# Side-chain replacements in a minibinder against a DinB-like protein

The target is a bacterial DinB-like domain-containing protein. Its binding site is largely helical, with an adjoining loop, and mixes charged side chains with alanines and an aromatic patch. A 78-residue minibinder faces this site with its β-sheet.

Target sequence: MTPSAPEALPVLSRTPGTLDALLRGLGSGWTERREGPGTWSPREVVGHLLDAERVNWLPRLRAILHGDGVFPPFDRSAHLETYREWTLDDLLDAFAAERTRSLDELAGFRLSPADLERQGTHPEFGTVTAGQLLATWAVHDLDHLVQITRTMAGGSREAVGPWRAYLRVLENGDG

Starting binder sequence: RRLPFKDEALNRLFERALAELEAELAARGDTTDVDSRSASAIERDGVTSIFFFVNGVLYRFSFDADGTLTLRVRRAAR

Folding the sequences together gives this model.
């Protein structure tokens, strides 16, 4: 089994539609929730996904395949300023467009199993591989879907009344 | 000029969007060369949107099903 690229592509390709189905058309009461001060709303999480799409995943893969392998630091919170004026619809549309471009470029590399073993240098983790990068790209999408859904659910903690006891997404909100 | 998409019709919209972008950059005194390979696109509900990022600024040009430019958006960082 090719461990990362074939398994990552089905997830990566579906994320824009998943976000669109989940978020587009919802009121701000859902999309602007926060778990607390200094945390991101669902809209801001989509902004982070867009920013990472532009400056993180393929730039790092290109560094491994065609460059010196050294990853620049990634500012995880730059999206808060960059996309401050953007609506959720803008972000959803831009993210879908950027993901399409990303996947077209990825397909064009025609990555072999040997390519997946090629190494880069992460500023914090040191040596990593292209295969690890691609797997992380897909799981990063899932991690932020969890973040979005947890944030949305958390804002309804009181509204669900006693059913809170059954809802694992609300367990980390302390008793 | 290198074309960013496989679809010929989409590349025709790209050429029109690029011309609009270059005119806007010139009007702003921005001499940045646009990398055509960085363009991205999406179609939603018959509307095609072409996106460019130039120096961290998003430019979006949207065309309806008849090929008419219906939306032009610039989003700069604050």
């Amino acid at each position: 089994m090719t461990p990362s690229a074939p398994e990552a592509l089905p997830v990566l390709s579906r994320t824009p539609g998943t976000l669109d189905a989940l978020l587009r058309g919802l009121g701000s009461g859902w999309t602007e929730r926060r778990e607390g001060p200094g945390t991101w709303s669902p809209r801001e999480v989509v902004g982070h996904l867009l920013d990472a799409e532009r400056v993180n995943w393929l730039p790092r893969l290109r560094a491994i395949l065609h460059g010196d392998g050294v990853f620049p630091p990634f500012d995880r919170s730059a999206h808060l300023e960059t996309y401050r004026e953007w609506t959720l619809d803008d972000l959803l549309d831009a993210f879908a467009a950027e993901r399409t471009r990303s996947l077209d470029e990825l397909a064009g590399f025609r990555l072999s199993p040997a390519d997946l073993e090629r190494q880069g240098t992460h500023p914090e983790f040191g040596t990593v591989t292209a295969g690890q990068l691609l797997a992380t790209w897909a799981v990063h999408d899932l991690d932020h879907l969890v973040q979005i859904t947890r944030t949305m659910a958390g804002g309804s903690r009181e509204a669900v009344g006693p059913w809170r006891a059954y809802l694992r997404v609300l367990e980390n909100g302390d008793g | 000029r290198r074309l960013p998409f496989k679809d010929e019709a989409l590349n025709r919209l790209f050429e029109r969007a690029l011309a609009e972008l270059e005119a806007e950059l010139a009007a702003r005194g921005d001499t940045t060369d646009v990398d055509s390979r960085s363009a991205s696109a999406i179609e939603r509900d018959g509307v095609t949107s072409i996106f460019f990022f130039v120096n961290g600024v998003l430019y979006r040009f949207s065309f309806d099903a008849d090929g008419t430019l219906t939306l032009r958006v610039r989003r700069a960082a604050r």

All structures and binding outcomes here are computational estimates, and none has been measured. Each trial modifies the running best, initially the starting binder, and is compared with it.

## Trial 1: R44H

Binder R44, on strand 1, forms a salt bridge with target D20 and lies against the like-charged target R24. Histidine here is predicted to diminish binding sharply, and the starting binder remains the running best. The variant cannot be placed reliably on the target. Histidine is shorter and mostly uncharged, so it probably cannot replace arginine's reach to an acidic partner.

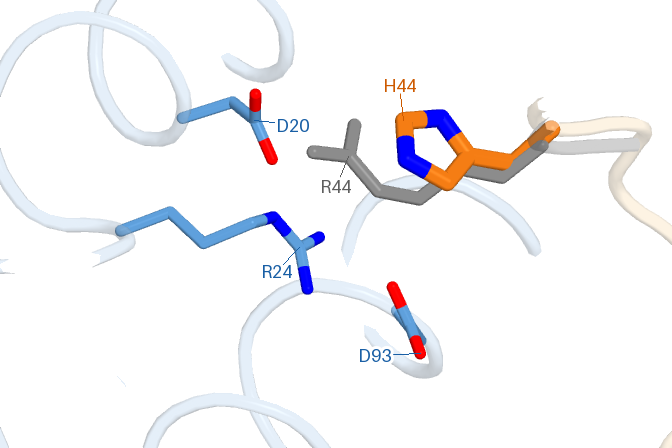
Binder R44H near target D20, R24 and D93, with the old side chain in gray, the new one in orange and target residues in blue. These views use one predicted model apiece and draw its polar contacts as dashes; only those that persist from model to model count as bonds in the text.

## Trial 2: L58M

Binder L58, on strand 3, rests against target W86. With methionine, the design is expected to be a stronger binder and becomes the running best. M58 touches the same tryptophan, so the contacts alone do not explain the gain. A flexible, sulfur-containing chain may fit the indole ring better than branched leucine.

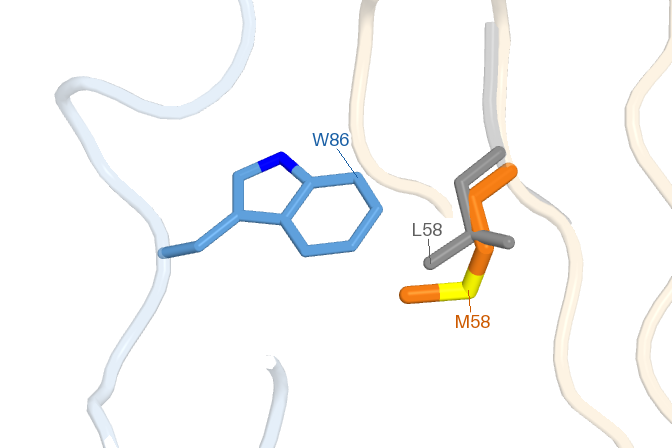
Binder L58M beside target W86.

## Trial 3: I42V, F53D, R75A and A77V

On the binder, I42 covers target A96 and A97, and F53 contacts target R54, W86 and E98. Binder R75 lies along target W86 and pairs with target D90, while binder A77 grazes target E81 and T82. Together the replacements are predicted to diminish binding greatly and are dropped. No dependable binding arrangement emerges. Losing both an aromatic ring and a salt bridge could account for this, but no single replacement can be blamed.

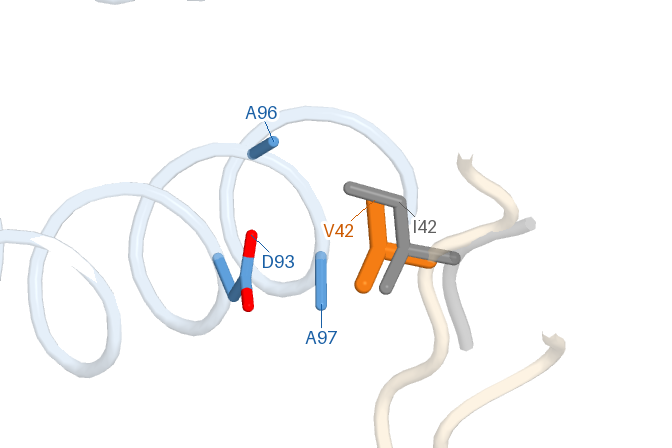
Binder I42V near target D93, A96 and A97.

## Trial 4: F51L, F53G, R60S and R78A

Binder F51 and F53, both on strand 2, contact target D93, A94 and A97 and target R54, W86 and E98, respectively. Binder R60 forms a salt bridge with target D93, and binder R78 brushes target E81. The variant is expected to be a weaker binder and is not kept.

It docks differently: binder L51 now meets target W86, binder G53 only skims target T82 and W86, and binder S60 and A78 make no lasting contact. Shrinking several side chains together probably removes support for the original arrangement.

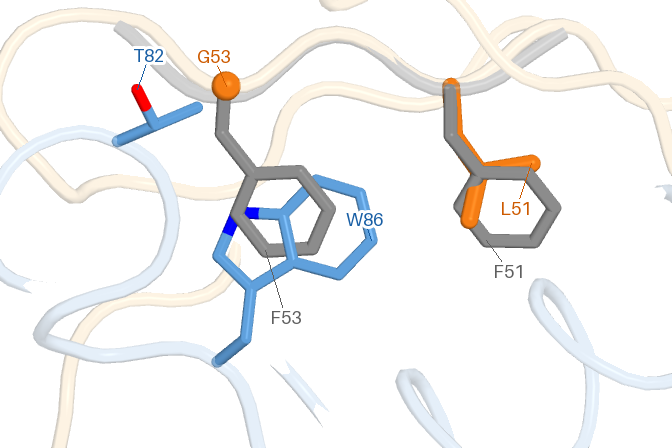
Binder F53G and F51L near target T82 and W86, with the old binder laid onto the new pose.

## Trial 5: S38T

Binder S38, in a loop, makes a backbone hydrogen bond to target R101. Threonine leaves predicted binding essentially unchanged, so serine stays. T38 touches target E98 and R101 only lightly, suggesting that this edge contact contributes little.

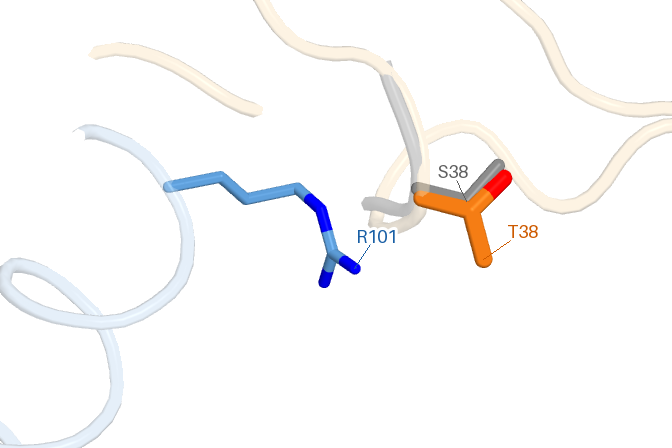
Binder S38T beside target R101.

## Trial 6: A77E

Binder A77, in the C-terminal loop, has only glancing contact with target E81 and T82. Glutamate is predicted to boost binding greatly and joins M58 in the running best.

E77 forms a salt bridge with target R54 and rests against target T82. Nearby, binder R75 adds close contact with target D90 and the backbone of binder A76 hydrogen-bonds to target W86, although binder F53 loses that tryptophan. The new charge pair probably anchors the end of strand 4, where alanine offered neither reach nor charge.

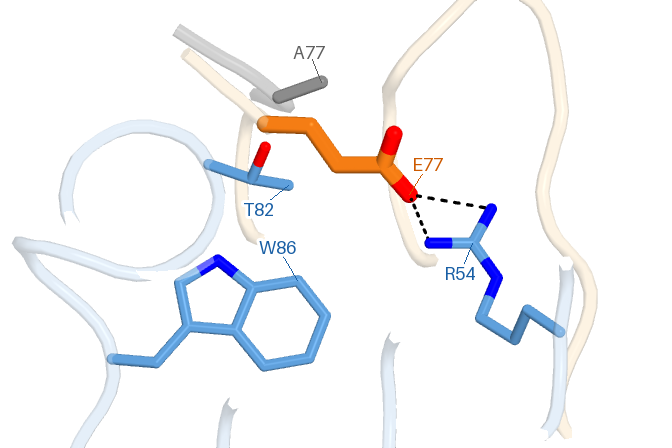
Binder A77E among target R54, T82 and W86.

## Trial 7: A39R, A41N, R44K and E77T

Binder A39 grazes target R101, and binder A41 grazes target A97 and T100. Binder R44 lies against target R24, while binder E77 pairs with target R54. A much weaker binder is expected from this combination, which is discarded. The complex has no reliable geometry. Threonine cannot keep the salt bridge to target R54, and a new arginine may repel target R101, but these effects are not separated.

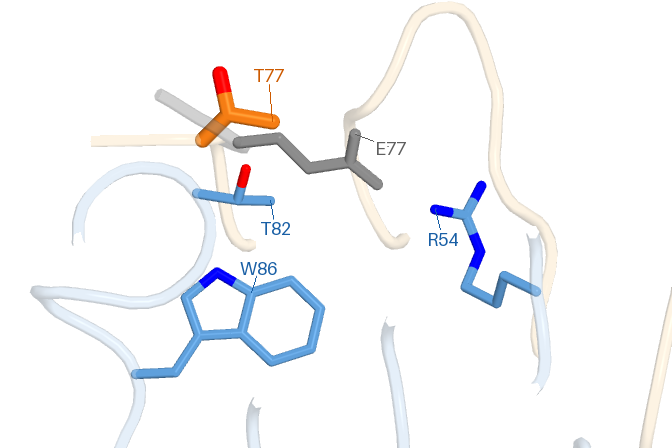
Binder E77T near target R54, T82 and W86.

## Trial 8: R60K

Binder R60, on strand 3, lies against target D93 and forms a salt bridge with it. Lysine is predicted to diminish binding, and arginine is retained. K60 nevertheless pairs with both target D90 and D93, and binder M58 gains contact with target D90. These contacts do not explain the loss. Arginine's flat guanidinium group may offer packing and hydrogen-bond geometry that charge alone cannot.

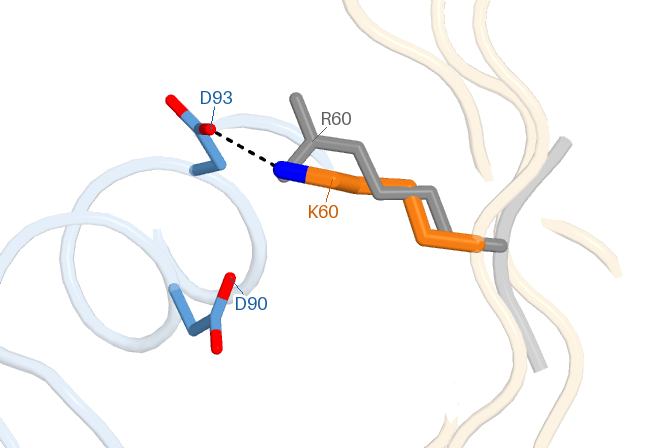
Binder R60K beside target D90 and D93.

## Trial 9: F51L

Binder F51 covers target D93, A94 and A97. The leucine variant is expected to bind about equally well and is not adopted. L51 keeps both target alanines, while binder R60 trades close packing against target D93 for an added salt bridge to target D90. This patch appears to accept nonpolar bulk without needing a ring.

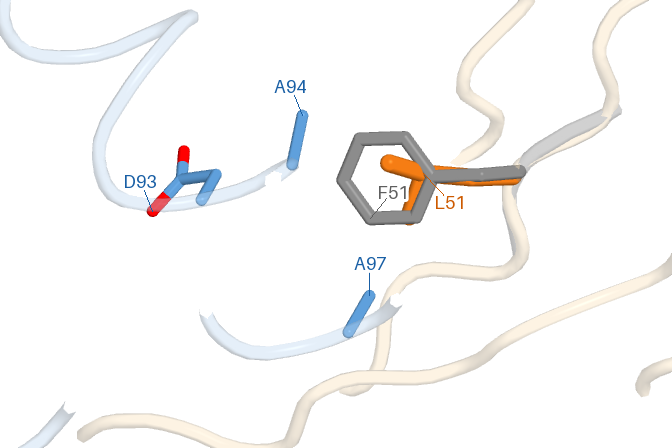
Binder F51L near target D93, A94 and A97.

## Trial 10: A41V, I42Y, M58E and R78I

On strand 1, binder A41 skims target A97 and T100, and binder I42 contacts target D93, A96 and A97. Binder M58 rests on target W86. Binder R78 contacts target E81 and T82, sharing a backbone hydrogen bond with the latter, near the like-charged target R84.

This set is predicted to diminish binding severely and is rejected. No credible docking results. Tyrosine may crowd the target helix, and glutamate seems a poor partner for tryptophan near acidic target D90, though neither is tested alone.

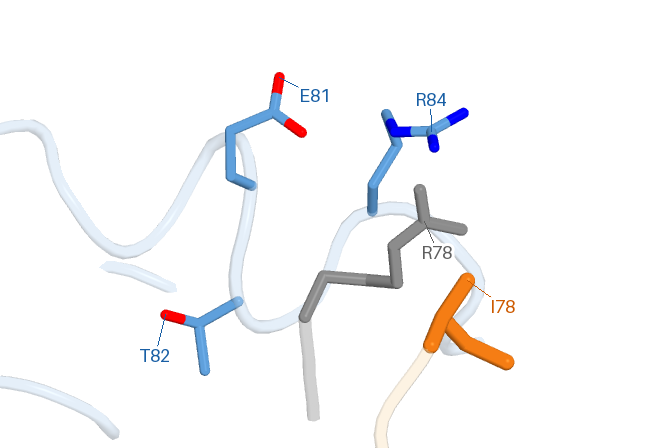
Binder R78I near target E81, T82 and R84, with the variant laid onto the earlier design's pose.

## Trial 11: I42V

Binder I42 sits against target D93, A96 and A97. Valine makes no appreciable difference to predicted binding, and the running best stands. V42 gives up target D93 but still covers both alanines, so isoleucine's extra carbon seems dispensable.

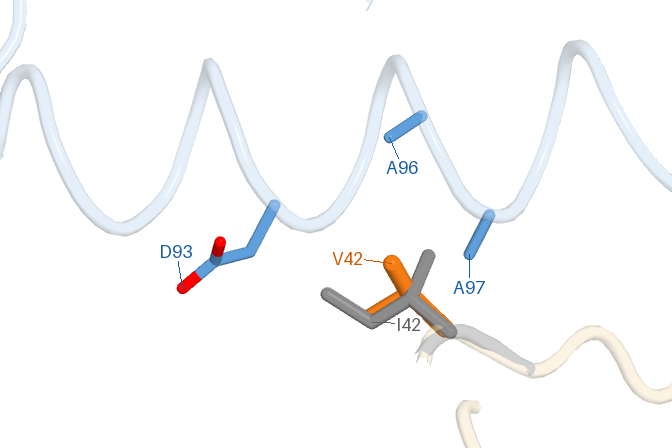
Binder I42V beside target D93, A96 and A97.

## Trial 12: A41S, I42V, F51L and N55S

Binder A41 lightly touches target A97 and T100. Binder I42 and F51 share target D93 and A97, and reach target A96 and A94, respectively. Binder N55, in a loop, has no persistent target contact. The combination is expected to be a stronger binder, and all four replacements enter the running best.

Binder S41 skims target A96, A97 and T100, while binder S55 stays clear. Binder V42 and L51 keep their alanine contacts but release target D93, and binder R60 now pairs with both target D90 and D93. Since I42V and F51L each had little effect alone, the gain may come from the serines or from the combination; the contacts do not settle which.

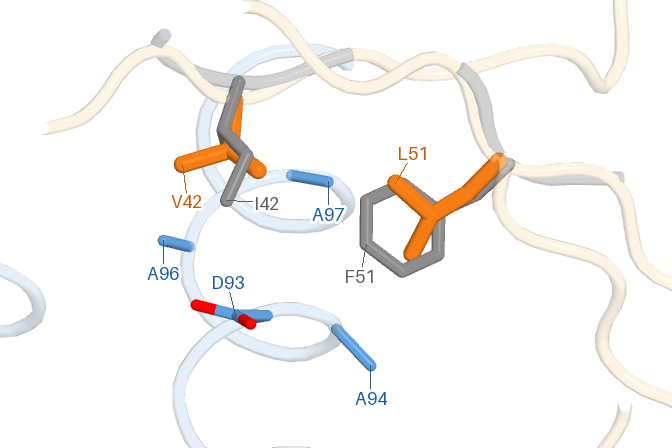
Binder F51L and I42V near target D93, A94, A96 and A97.

## Trial 13: R60H

Binder R60 now bridges target D90 and D93. Replacing it with histidine is predicted to diminish binding, so arginine stays. H60 touches target D93 without forming either salt bridge, and binder R44 loses its own pairing with that aspartate. As with lysine, the result suggests that this acidic patch favors arginine's combination of charge, length and shape.

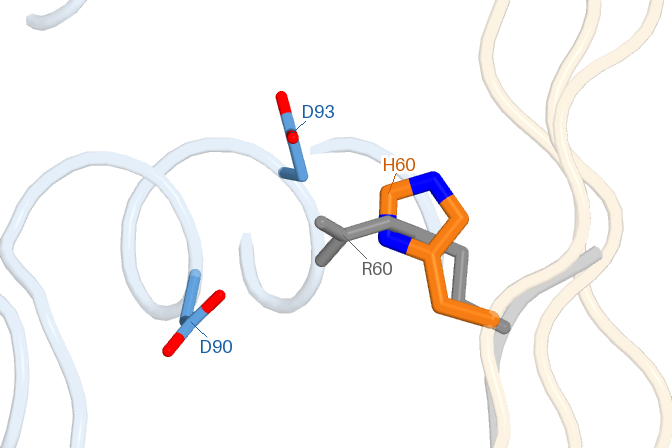
Binder R60H beside target D90 and D93.

## Trial 14: S41A, V42I, R60K and E77M

Binder S41 and V42 face the helix around target A96 and A97. Binder R60 pairs with target D90 and D93, and binder E77 pairs with target R54 while touching target T82. The resulting design is expected to be a weaker binder and is set aside.

Binder A41 grazes only target A97, binder I42 regains target D93, and binder K60 keeps both salt bridges. Binder M77 contacts target R54, T82 and W86 but carries no charge, and binder R44 no longer pairs with target D93. The lost salt bridges may contribute, as may R60K, which was unfavorable alone.

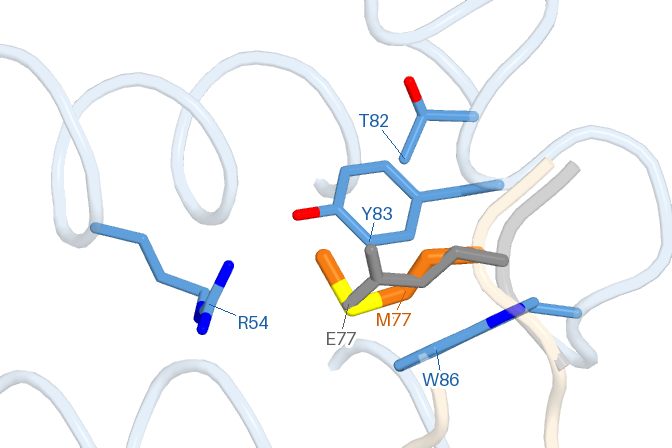
Binder E77M among target R54, T82, Y83 and W86.

## Trial 15: F53Q

Binder F53 lies against target R54 and E98. Glutamine is predicted to diminish binding drastically and is not carried forward. The variant finds no well-defined position on the target. Although both neighbors are charged, a broad ring probably fits their side-chain stems better than a polar group does. The aspartate and glycine variants agree, though both carried other replacements.

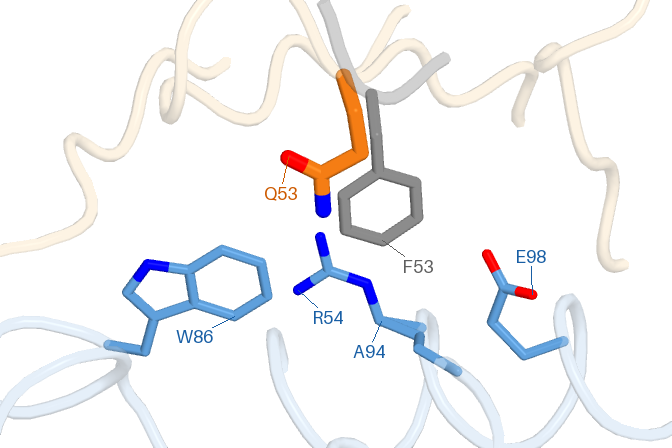
Binder F53Q near target R54, W86, A94 and E98.

## Trial 16: S38A, R44Q, R60Y and R78L

Binder S38 brushes target E98 and R101. The three binder arginines all form salt bridges: R44 with target D93, R60 with target D90 and D93, and R78 with target E81. This variant is expected to be a far weaker binder, leaving the running best unchanged. Its placement is unresolved. Removing so much positive charge opposite an acidic surface is a plausible cause, though individual contributions are unknown.

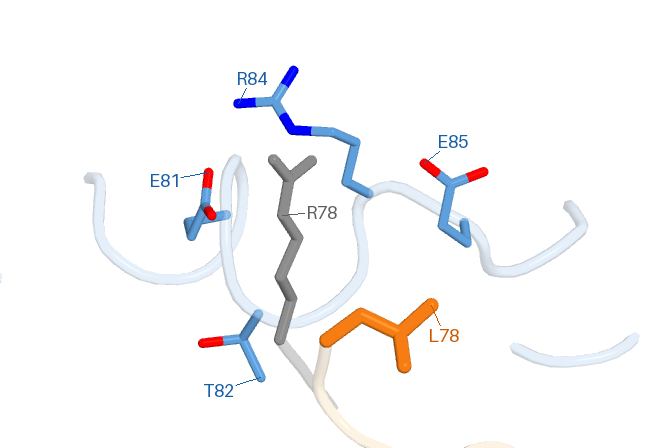
Binder R78L near target E81, T82, R84 and E85, with the variant laid onto the earlier design's pose.

## Trial 17: A19P

Binder A19 is in helix 1 and makes no sustained contact with the target. Predicted binding holds roughly level with proline, which is not adopted. P19 also stays off the interface, and a new salt bridge between binder R78 and target E85 brings no evident benefit. Proline usually destabilizes helices, so this result is no assurance about folding.

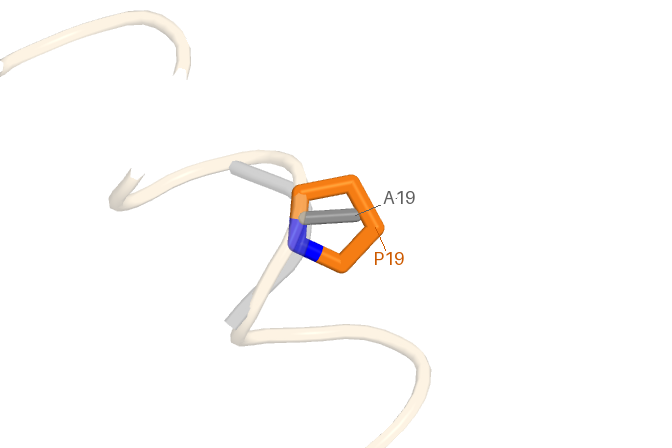
Binder A19P, with no target residue close enough to be drawn.

## Trial 18: R44I

Binder R44 lies against target R24 and forms a salt bridge with target D93. Isoleucine is predicted to diminish binding substantially, so arginine remains. I44 makes only faint contact with target D20, R24 and D93, while binder R60 moves into closer contact with target D93. As with histidine, losing the long, charged side chain probably costs more than is gained by relieving repulsion from target R24.

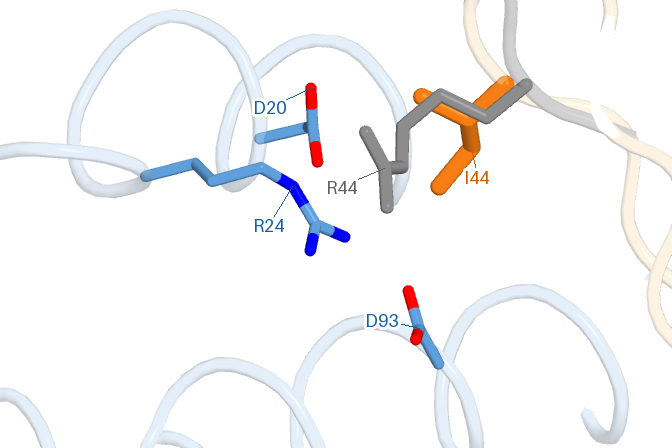
Binder R44I near target D20, R24 and D93.

## The final design

The overall best is the design from trial 12, carrying A41S, I42V, F51L, N55S, L58M and A77E. It is expected to be a much stronger binder than the starting design, and its interface is modelled with confidence.

Final binder sequence: RRLPFKDEALNRLFERALAELEAELAARGDTTDVDSRSASSVERDGVTSILFFVSGVMYRFSFDADGTLTLRVRRAER

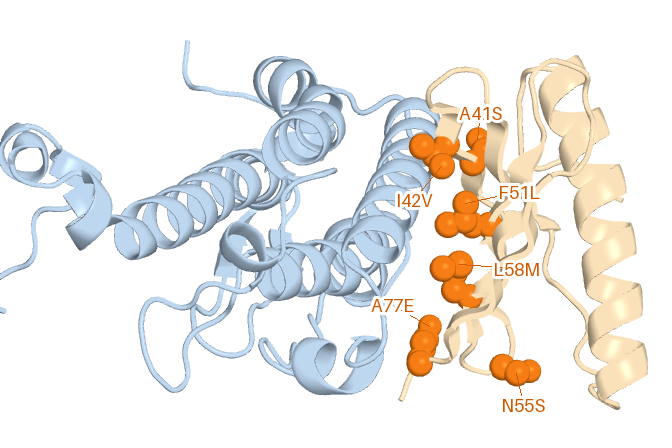
The whole final complex, with the target in pale blue, the binder in pale orange and side chains that differ from the start as orange spheres.

## What this target wants from a binder

The predictions favor complementary charges around a nonpolar center. They favor arginine at binder position 60, opposite target D90 and D93, and at position 44, which reaches target D93 despite neighboring target R24. Glutamate at binder position 77, paired with target R54, gives the largest predicted gain from a single replacement. Binder R75 and R78 pair with target D90 and E81, respectively, but neither is tested alone.

In the center, the predictions favor phenylalanine at binder position 53, against target R54 and E98, and methionine over leucine at position 58, against target W86. The patch formed by target A94, A96 and A97 accepts isoleucine or valine at binder position 42 and phenylalanine or leucine at position 51.

The predictions argue against shorter, uncharged side chains at binder positions 44 and 60, against even lysine at position 60, and against a polar replacement for the ring at position 53. Every variant that gives up the acid at binder position 77 also fares worse, although each carries other replacements.